The target was a DUF695 domain-containing protein from a Gammaproteobacteria bacterium.

Target sequence: MSEELEKLDGEDSAILNKRGWFLVTYFQTREGDTNSNAYDLAVEKANSIDRQTGIRTRKKGNHTLFEIWEKW

Starting nanobody, numbered sequentially along the chain: QVQLVETGGGSVQAGDSLTLSCAASERTVFSGAAGWYRQVPGKEREPVASLFGDTGITNYADSVEGRFTISRDNAKNTMYLRMSSLKPEDTAVYYCAAATRDGYGYYFSYWGQGTQVTVSS

Structure prediction before any mutation:
């Protein structure tokens, strides 16, 4: 079965918490950067977690957040 | 080198409240990302609550939502976990943690030595 990261875009934080998801960390684009550096680090972190994981991508001002969530 | 020291643990009855404190050895440690974890012997350390200072995001494990509150006092270099309506399943060693920032994200790098919380029914 695929170990691909679950995409959590558009999910509400309180609902995610109710379903057992916990926000581990996030990676944020820097002004003037492309998304690739922050995203690559987020994927690397997510792949290091020995639990079911997901990524929620969202905008905050001029930055993109790649949030790493794990299932408990 | 940052050192974190937890205090406030102890033995209480179900339904009681406790507040844990985590003092940091350097200023601004809790201006970034910080959190509380807990561990029952023989099990992996699990997250309880986290706080990300730059965005204001707080985050709680479902098992403690509505009962526990993470907060900080930057003037005192101290983070808190206020625990109410305690249950026997909250019995664990509680660890505070703080993160370093690597340009793009937070990596939790500093851990305290833990404080025991025991809740009897």
């Amino acid at each position: 079965m695929s170990e691909e990261l679950e995409k959590l875009d558009g999910e509400d934080s309180a609902i995610l918490n109710k379903r057992g998801w916990f926000l581990v960390t996030y990676f944020q684009t820097r002004e003037g950067d492309t998304n690739s550096n922050a995203y690559d680090l987020a994927v690397e972190k997510a792949n290091s977690i020995d639990r079911q994981t997901g990524i929620r991508t969202r905008k905050k001002g001029n930055h993109t957040l790649f949030e790493i969530w794990e299932k408990w | 080198q940052v050192q974190l020291v937890e205090t406030g643990g102890g033995s209480v009855q179900a339904g009681d409240s406790l507040t844990l404190s985590c003092a940091a050895s350097e200023r601004t440690v809790f201006s970034g990302a910080a959190g509380w974890y807990r561990q029952v012997p023989g099990k992996e350390r699990e997250p309880v609550a986290s706080l990300f200072g730059d965005t204001g995001i707080t985050n709680y494990a479902d098992s403690v939502e509505g009962r526990f509150t993470i907060s900080r006092d930057n003037a005192k270099n101290t983070m808190y976990l206020r625990m109410s309506s305690l249950k026997p399943e909250d019995t664990a060693v509680y660890y505070c943690a703080a993160a370093t920032r690597d340009g793009y994200g937070y990596y939790f790098s500093y851990w305290g030595q833990g404080t025991q919380v025991t809740v009897s029914s």

All structures and binding changes described here were computed by a predictive model, and none was measured.

## Design 1: Phe52Tyr

Phe52, in the nanobody's CDR2, rested against Leu23, Thr25 and Tyr26 on a strand of the target. With tyrosine in its place, the design scored far below the parent, the best sequence so far, and was discarded. No reliable binding pose emerged. The added hydroxyl may have lacked room or a hydrogen-bonding partner.

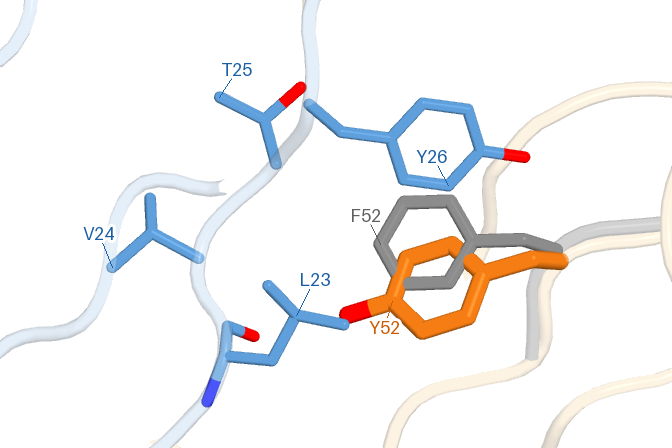
Phe52Tyr overlaid on the parent's pose, with the old side chain in gray, the new one in orange and target residues Leu23, Val24, Thr25 and Tyr26 in blue. Each close-up shows one of several predicted models, with close polar atoms joined by dashes; a bond that most other predictions lack is treated as absent in the text.

## Design 2: Asp54Ser

Asp54, also in CDR2, formed a hydrogen bond with the target's Tyr26. Substituting serine was predicted to destabilize the complex, and the binding geometry became uncertain. Serine can form hydrogen bonds, but it is shorter and uncharged, and probably could not stand in for the carboxylate.

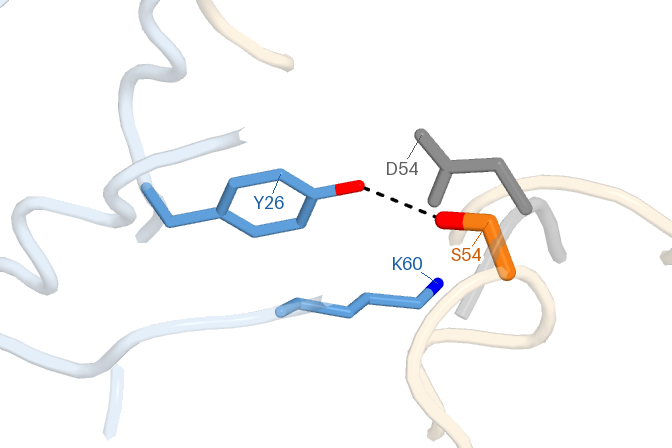
Asp54Ser near target residues Tyr26 and Lys60.

## Design 3: Asn59Arg

Asn59 of CDR2 hydrogen-bonded to the target's Asn17 and to the backbone of Leu23, while lying against Phe22 and Leu23. Arginine here was expected to reduce affinity sharply. The model could not place this variant with confidence. A long, charged side chain was presumably unable to reproduce the bonds of a compact amide.

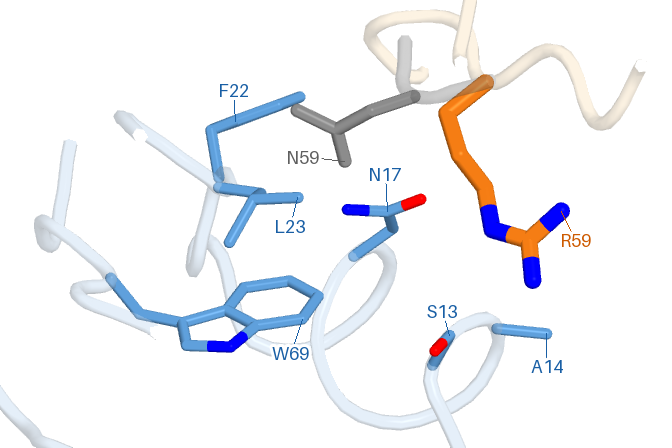
Asn59Arg with target residues including Asn17, Phe22, Leu23 and Trp69.

## Design 4: Arg101Val

In CDR3, Arg101 only grazed the target's Gln28. The valine variant scored far below the parent and had no dependable pose. So slight a contact does not explain the loss, although a short, β-branched residue might have altered the shape of the loop.

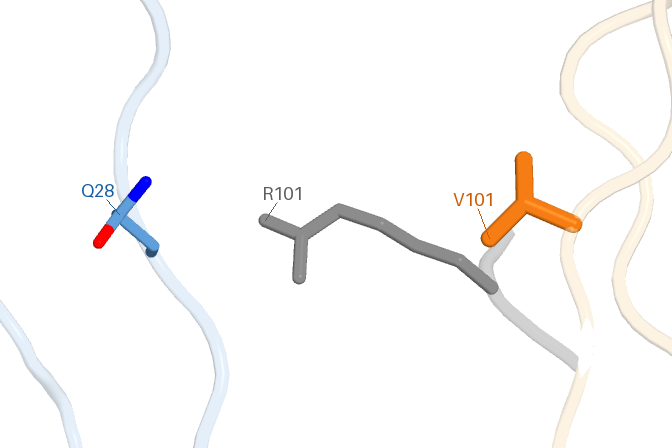
Arg101Val superimposed on the parent's pose beside target Gln28.

## Design 5: Asn59Tyr

This mutation put an aromatic ring in place of the amide that linked the nanobody to the target's Asn17 and Leu23 backbone. It was predicted to destabilize the complex severely, and no convincing arrangement of the two proteins was found. Tyrosine offers more packing surface, but its hydroxyl probably lay too far out to restore the hydrogen bonds.

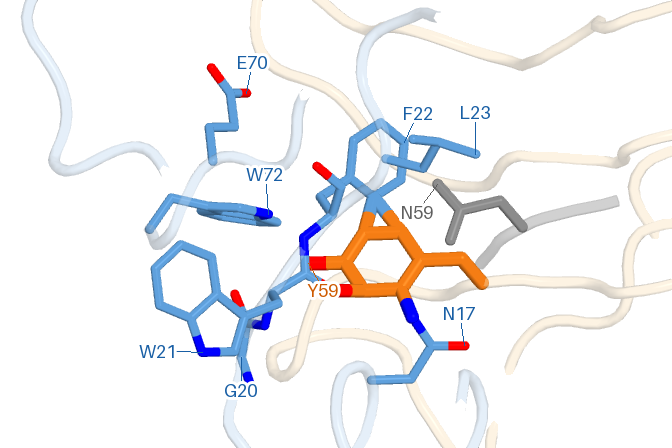
Asn59Tyr among target residues including Asn17, Phe22, Leu23 and Trp72.

## Design 6: Phe52Ile

Isoleucine replaced the phenyl ring that covered the target's Leu23, Thr25 and Tyr26. A large drop in affinity was expected, and the pose was left unresolved. Taken with the tyrosine result, this suggested that neither hydrophobicity nor aromaticity alone was enough, and that the site suited a flat, wholly nonpolar ring.

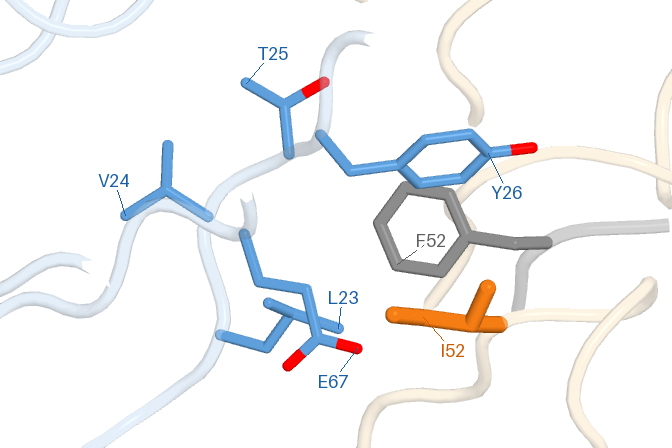
Phe52Ile beside target residues Leu23 to Tyr26 and Glu67.

## Design 7: Ser50Trp

Ser50 of CDR2 made only marginal contact with the target's Phe22 and Leu23. Changing it to tryptophan gave a design that scored well below the parent, by a wide margin. No trustworthy complex was modelled. The two-ring indole may have been too large for the space beside the target strand.

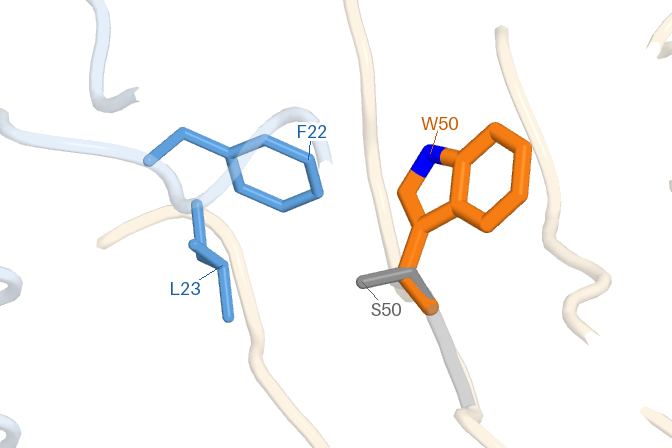
Ser50Trp placed on the parent's pose near target Phe22 and Leu23.

## Design 8: Asn59Ser

Here the asparagine bonded to the target's Asn17 and Leu23 backbone gave way to a smaller polar residue. Serine was expected to reduce affinity greatly, again without a settled pose. Since larger and smaller replacements had both fared badly, the position probably depended on the amide's particular reach and its ability to donate and accept hydrogen bonds.

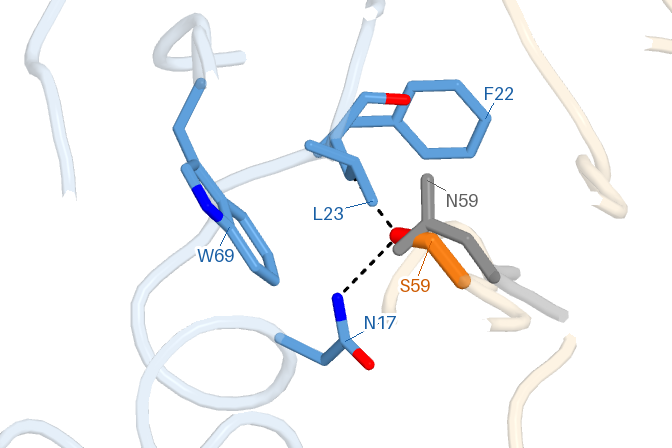
Asn59Ser with target residues Asn17, Phe22, Leu23 and Trp69.

## Design 9: Ser50Asp

Aspartate was introduced where Ser50 brushed the target's Phe22 and Leu23. The model predicted a strongly destabilized complex and could not settle on its geometry. Burying a negative charge beside hydrophobic side chains is costly, and a carboxylate cannot donate a hydrogen bond to a backbone carbonyl. Either could have contributed.

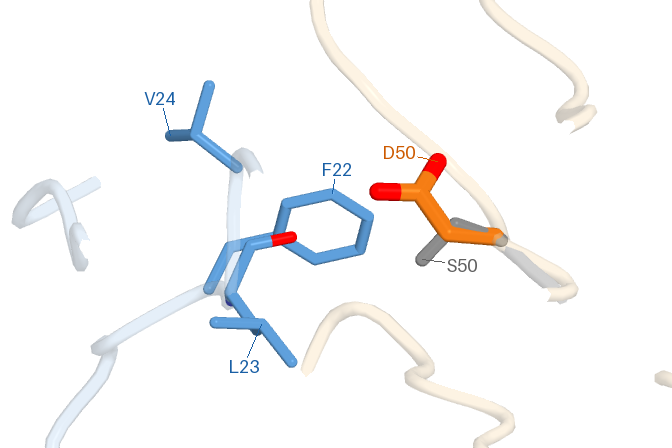
Ser50Asp overlaid on the parent's pose, next to target Phe22, Leu23 and Val24.

## Design 10: Phe108Ala

Phe108 of CDR3 lay just within reach of the target's Val24. Trimmed to alanine, it gave a design that scored far below the parent and could not be positioned reliably. The lost contact seemed too small to account for this. The ring may instead have supported CDR3 by packing within the nanobody.

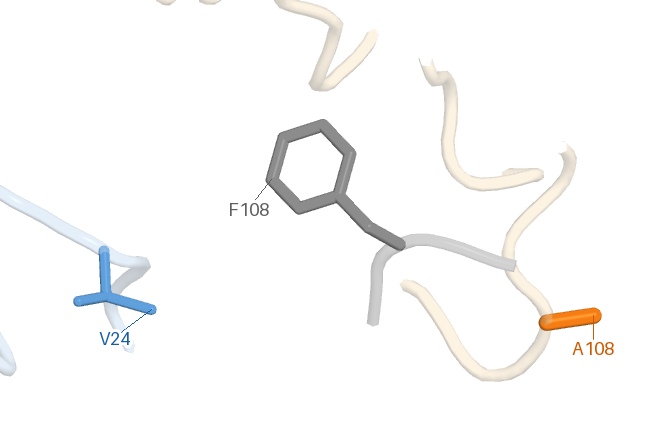
Phe108Ala superimposed on the parent's pose near target Val24.

## Design 11: Asp54Val

Valine replaced the aspartate that hydrogen-bonded to the target's Tyr26. Affinity was expected to fall, and the modelled pose was unreliable. Valine's side chain cannot form hydrogen bonds, but the polar serine had also scored below the parent, so the carboxylate itself was probably what mattered.

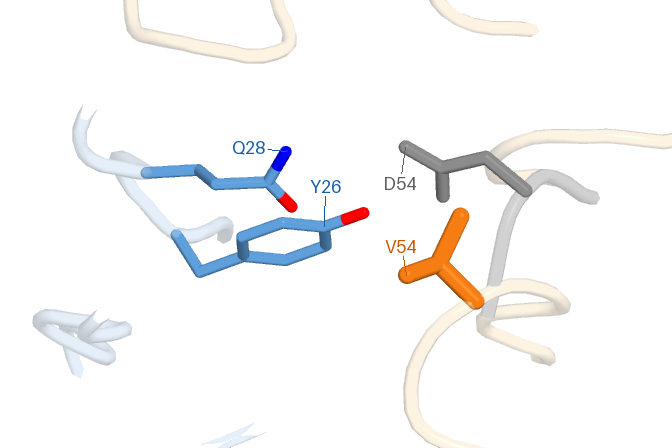
Asp54Val beside target residues Tyr26 and Gln28.

## Design 12: Thr55Pro

Thr55 of CDR2 hydrogen-bonded to the target's Tyr26 and leaned on both Tyr26 and Lys60. Proline was predicted to destabilize the complex greatly, with no clear binding mode. It removed both the hydroxyl and the backbone NH, and its rigid ring may have distorted the loop. The parent therefore remained the starting sequence.

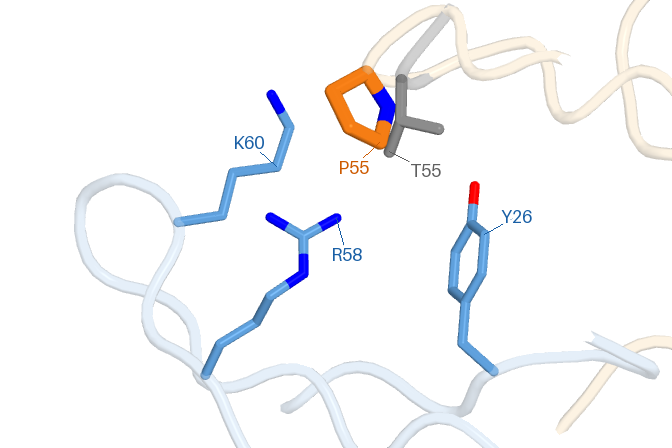
Thr55Pro placed on the parent's pose with target Tyr26, Arg58 and Lys60.

## Design 13: Ser50His

This design put histidine in place of Ser50, which had scarcely reached the target's Phe22 and Leu23. It scored above the parent, and the mutation was carried forward.

His50 packed against the target's Phe22 and Val24 and formed hydrogen bonds with the backbone of Leu23 and Val24. The nanobody's Asn59 also gained contact with the target's Trp69. Imidazole probably suited this site because it is smaller than tryptophan's indole and, unlike aspartate, can stay neutral while both donating and accepting hydrogen bonds. One ring could thus serve the strand's nonpolar side chains and its polar backbone.

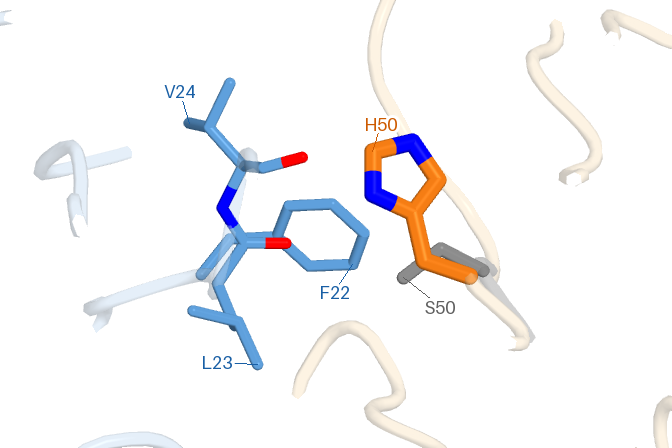
Ser50His beside target residues Phe22, Leu23 and Val24.

## Design 14: Gly105Ser

In the new parent, Gly105 of CDR3 lightly touched the target's Tyr26 and Phe27. Adding a serine side chain was expected to reduce affinity, and glycine was retained.

Ser105 made no consistent contact with the target. The nanobody's Tyr104 lost its backbone hydrogen bond with the target's Gln28 and its packing on Ala38, and Tyr107 lost contact with the target's Phe27. Glycine may have allowed a backbone conformation that held both tyrosines in place.

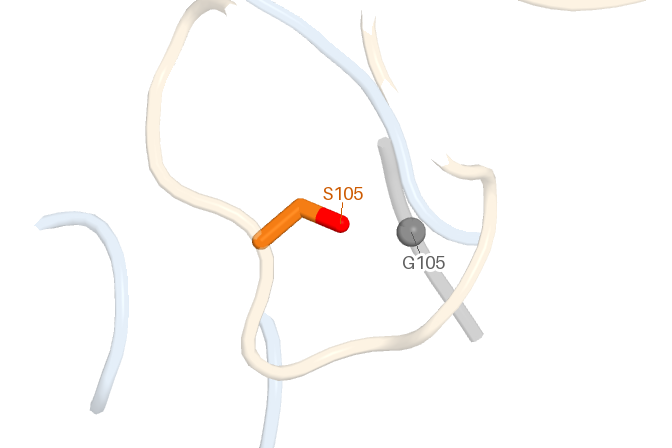
Gly105Ser with the parent overlaid on the variant's pose and no target residue near enough to be shown.

## Design 15: Tyr107Gln

Tyr107 of CDR3 lay against the target's Phe27. The glutamine variant scored about level with the parent and was not adopted. Gln107 merely skimmed the target's Lys45, while the nanobody's Ile57 picked up a contact with the target's Lys60. Either the aromatic contact contributed little, or the new packing offset its loss.

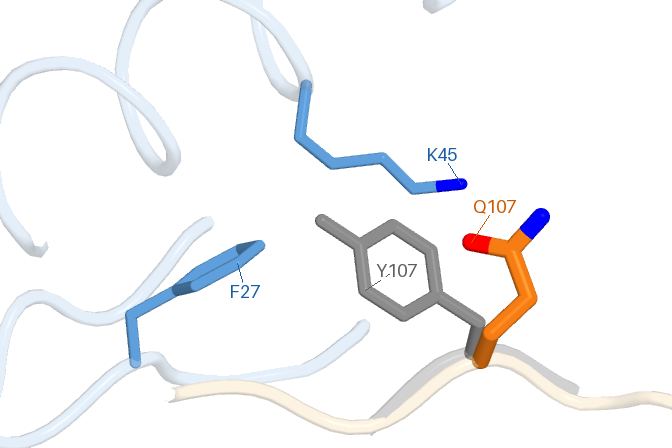
Tyr107Gln with target residues Phe27 and Lys45.

## Design 16: Tyr104Ser

In this parent, Tyr104 of CDR3 packed against the target's Phe27 and the helical residues Asn37, Ala38 and Leu41. It also hydrogen-bonded to the target's Asn35 and, backbone to backbone, to Gln28. Serine was predicted to destabilize the complex drastically, and no credible pose remained. Its small side chain presumably left the space between strand and helix unfilled.

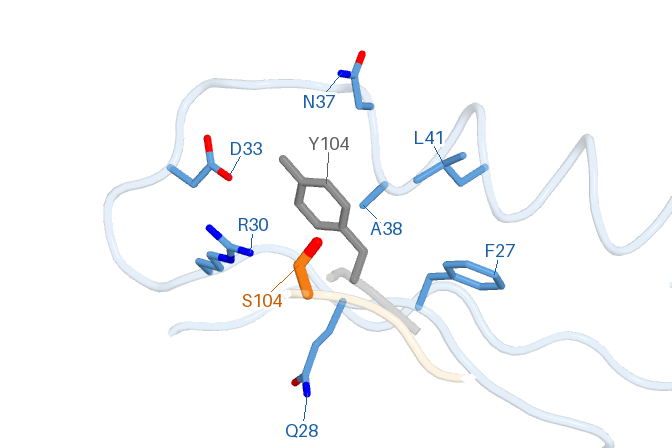
Tyr104Ser overlaid on the parent's pose, with target residues including Phe27, Gln28, Asn37, Ala38 and Leu41.

## Design 17: Tyr104Glu

The same tyrosine, spanning the target's Phe27 and the nearby helix, was changed to glutamate. This design scored far below the parent, and its placement was uncertain. Glutamate reaches farther than serine, but brings a charge to a partly hydrophobic site. Both replacements kept the backbone groups that could pair with the target's Gln28, suggesting that the ring's packing was needed as well.

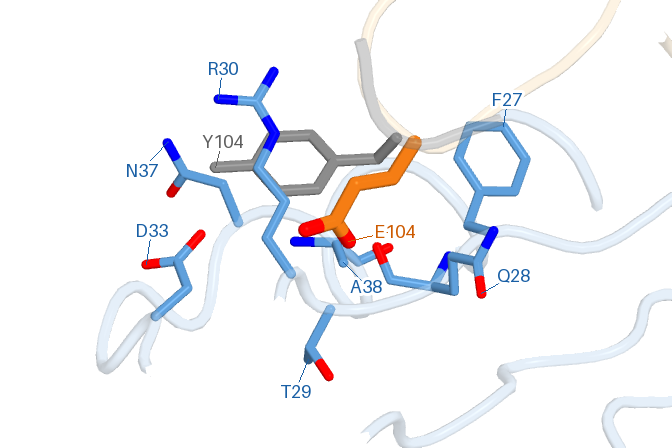
Tyr104Glu superimposed on the parent's pose, with target residues including Phe27, Gln28, Asp33, Asn37 and Ala38.

## Design 18: Arg101Tyr

Tyrosine replaced Arg101, the CDR3 residue in glancing contact with the target's Gln28. The mutation was expected to enhance affinity and was kept.

Tyr101 was itself only just in contact with Gln28, but the nanobody's Tyr104 gained a hydrogen bond to the target's Asn37. Direct contacts at position 101 thus explained little. Because arginine and tyrosine both outscored valine, a long side chain without β-branching may have helped to hold CDR3 in shape, with the ring doing so more effectively.

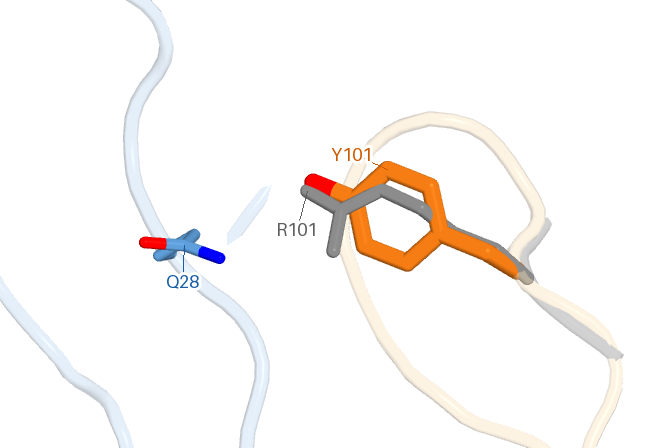
Arg101Tyr near target residue Gln28.

## The resulting nanobody

The best design was Ser50His/Arg101Tyr. It scored far above the starting nanobody, although its interface was predicted with only moderate confidence.

Final sequence: QVQLVETGGGSVQAGDSLTLSCAASERTVFSGAAGWYRQVPGKEREPVAHLFGDTGITNYADSVEGRFTISRDNAKNTMYLRMSSLKPEDTAVYYCAAATYDGYGYYFSYWGQGTQVTVSS

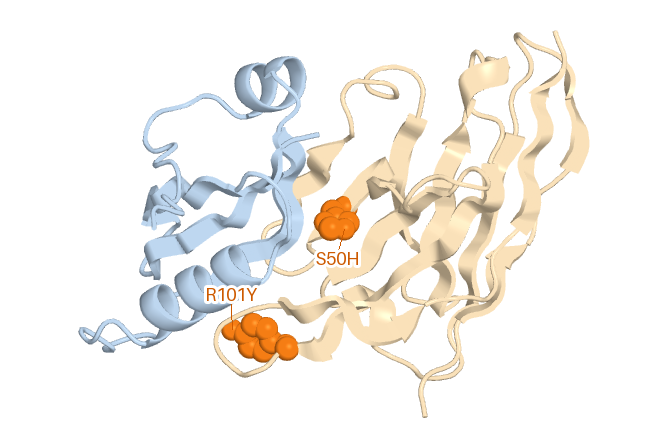
The whole final complex, with the target in pale blue, the nanobody in pale orange and the side chains of His50 and Tyr101 as orange spheres.

## What the predictions favored

The modelled interface centered on the target strand from Phe22 to Gln28, and the predictions favored a binder that engaged both its side chains and its backbone. In CDR2, this meant histidine at 50 to bond with the backbone of the target's Leu23 and Val24, phenylalanine at 52 for nonpolar packing, and asparagine at 59 to link the target's Asn17 and Leu23. Aspartate at 54 and threonine at 55 supplied hydrogen bonds to the target's Tyr26.

In CDR3, the predictions favored tyrosine at 104, with its ring against the target's helix and its backbone paired with Gln28. Tyrosine at 101, glycine at 105 and phenylalanine at 108 were preferred despite little direct contact, perhaps because they shaped the loop. Position 107 tolerated glutamine. The nanobody's Tyr106 contacted the target's Thr25 and Tyr26, and framework residues Glu44, Glu46 and Pro47 packed on the target's Trp72, with Glu44 also forming a salt bridge to Arg51, but none of these positions was varied.

The changes to avoid, according to the predictions, were an acidic residue at 50 or 104, an oversized ring at 50, proline at 55, a side chain at 105, and small residues at 101, 104 or 108. Every replacement tried at 52, 54 and 59 was also predicted to weaken binding.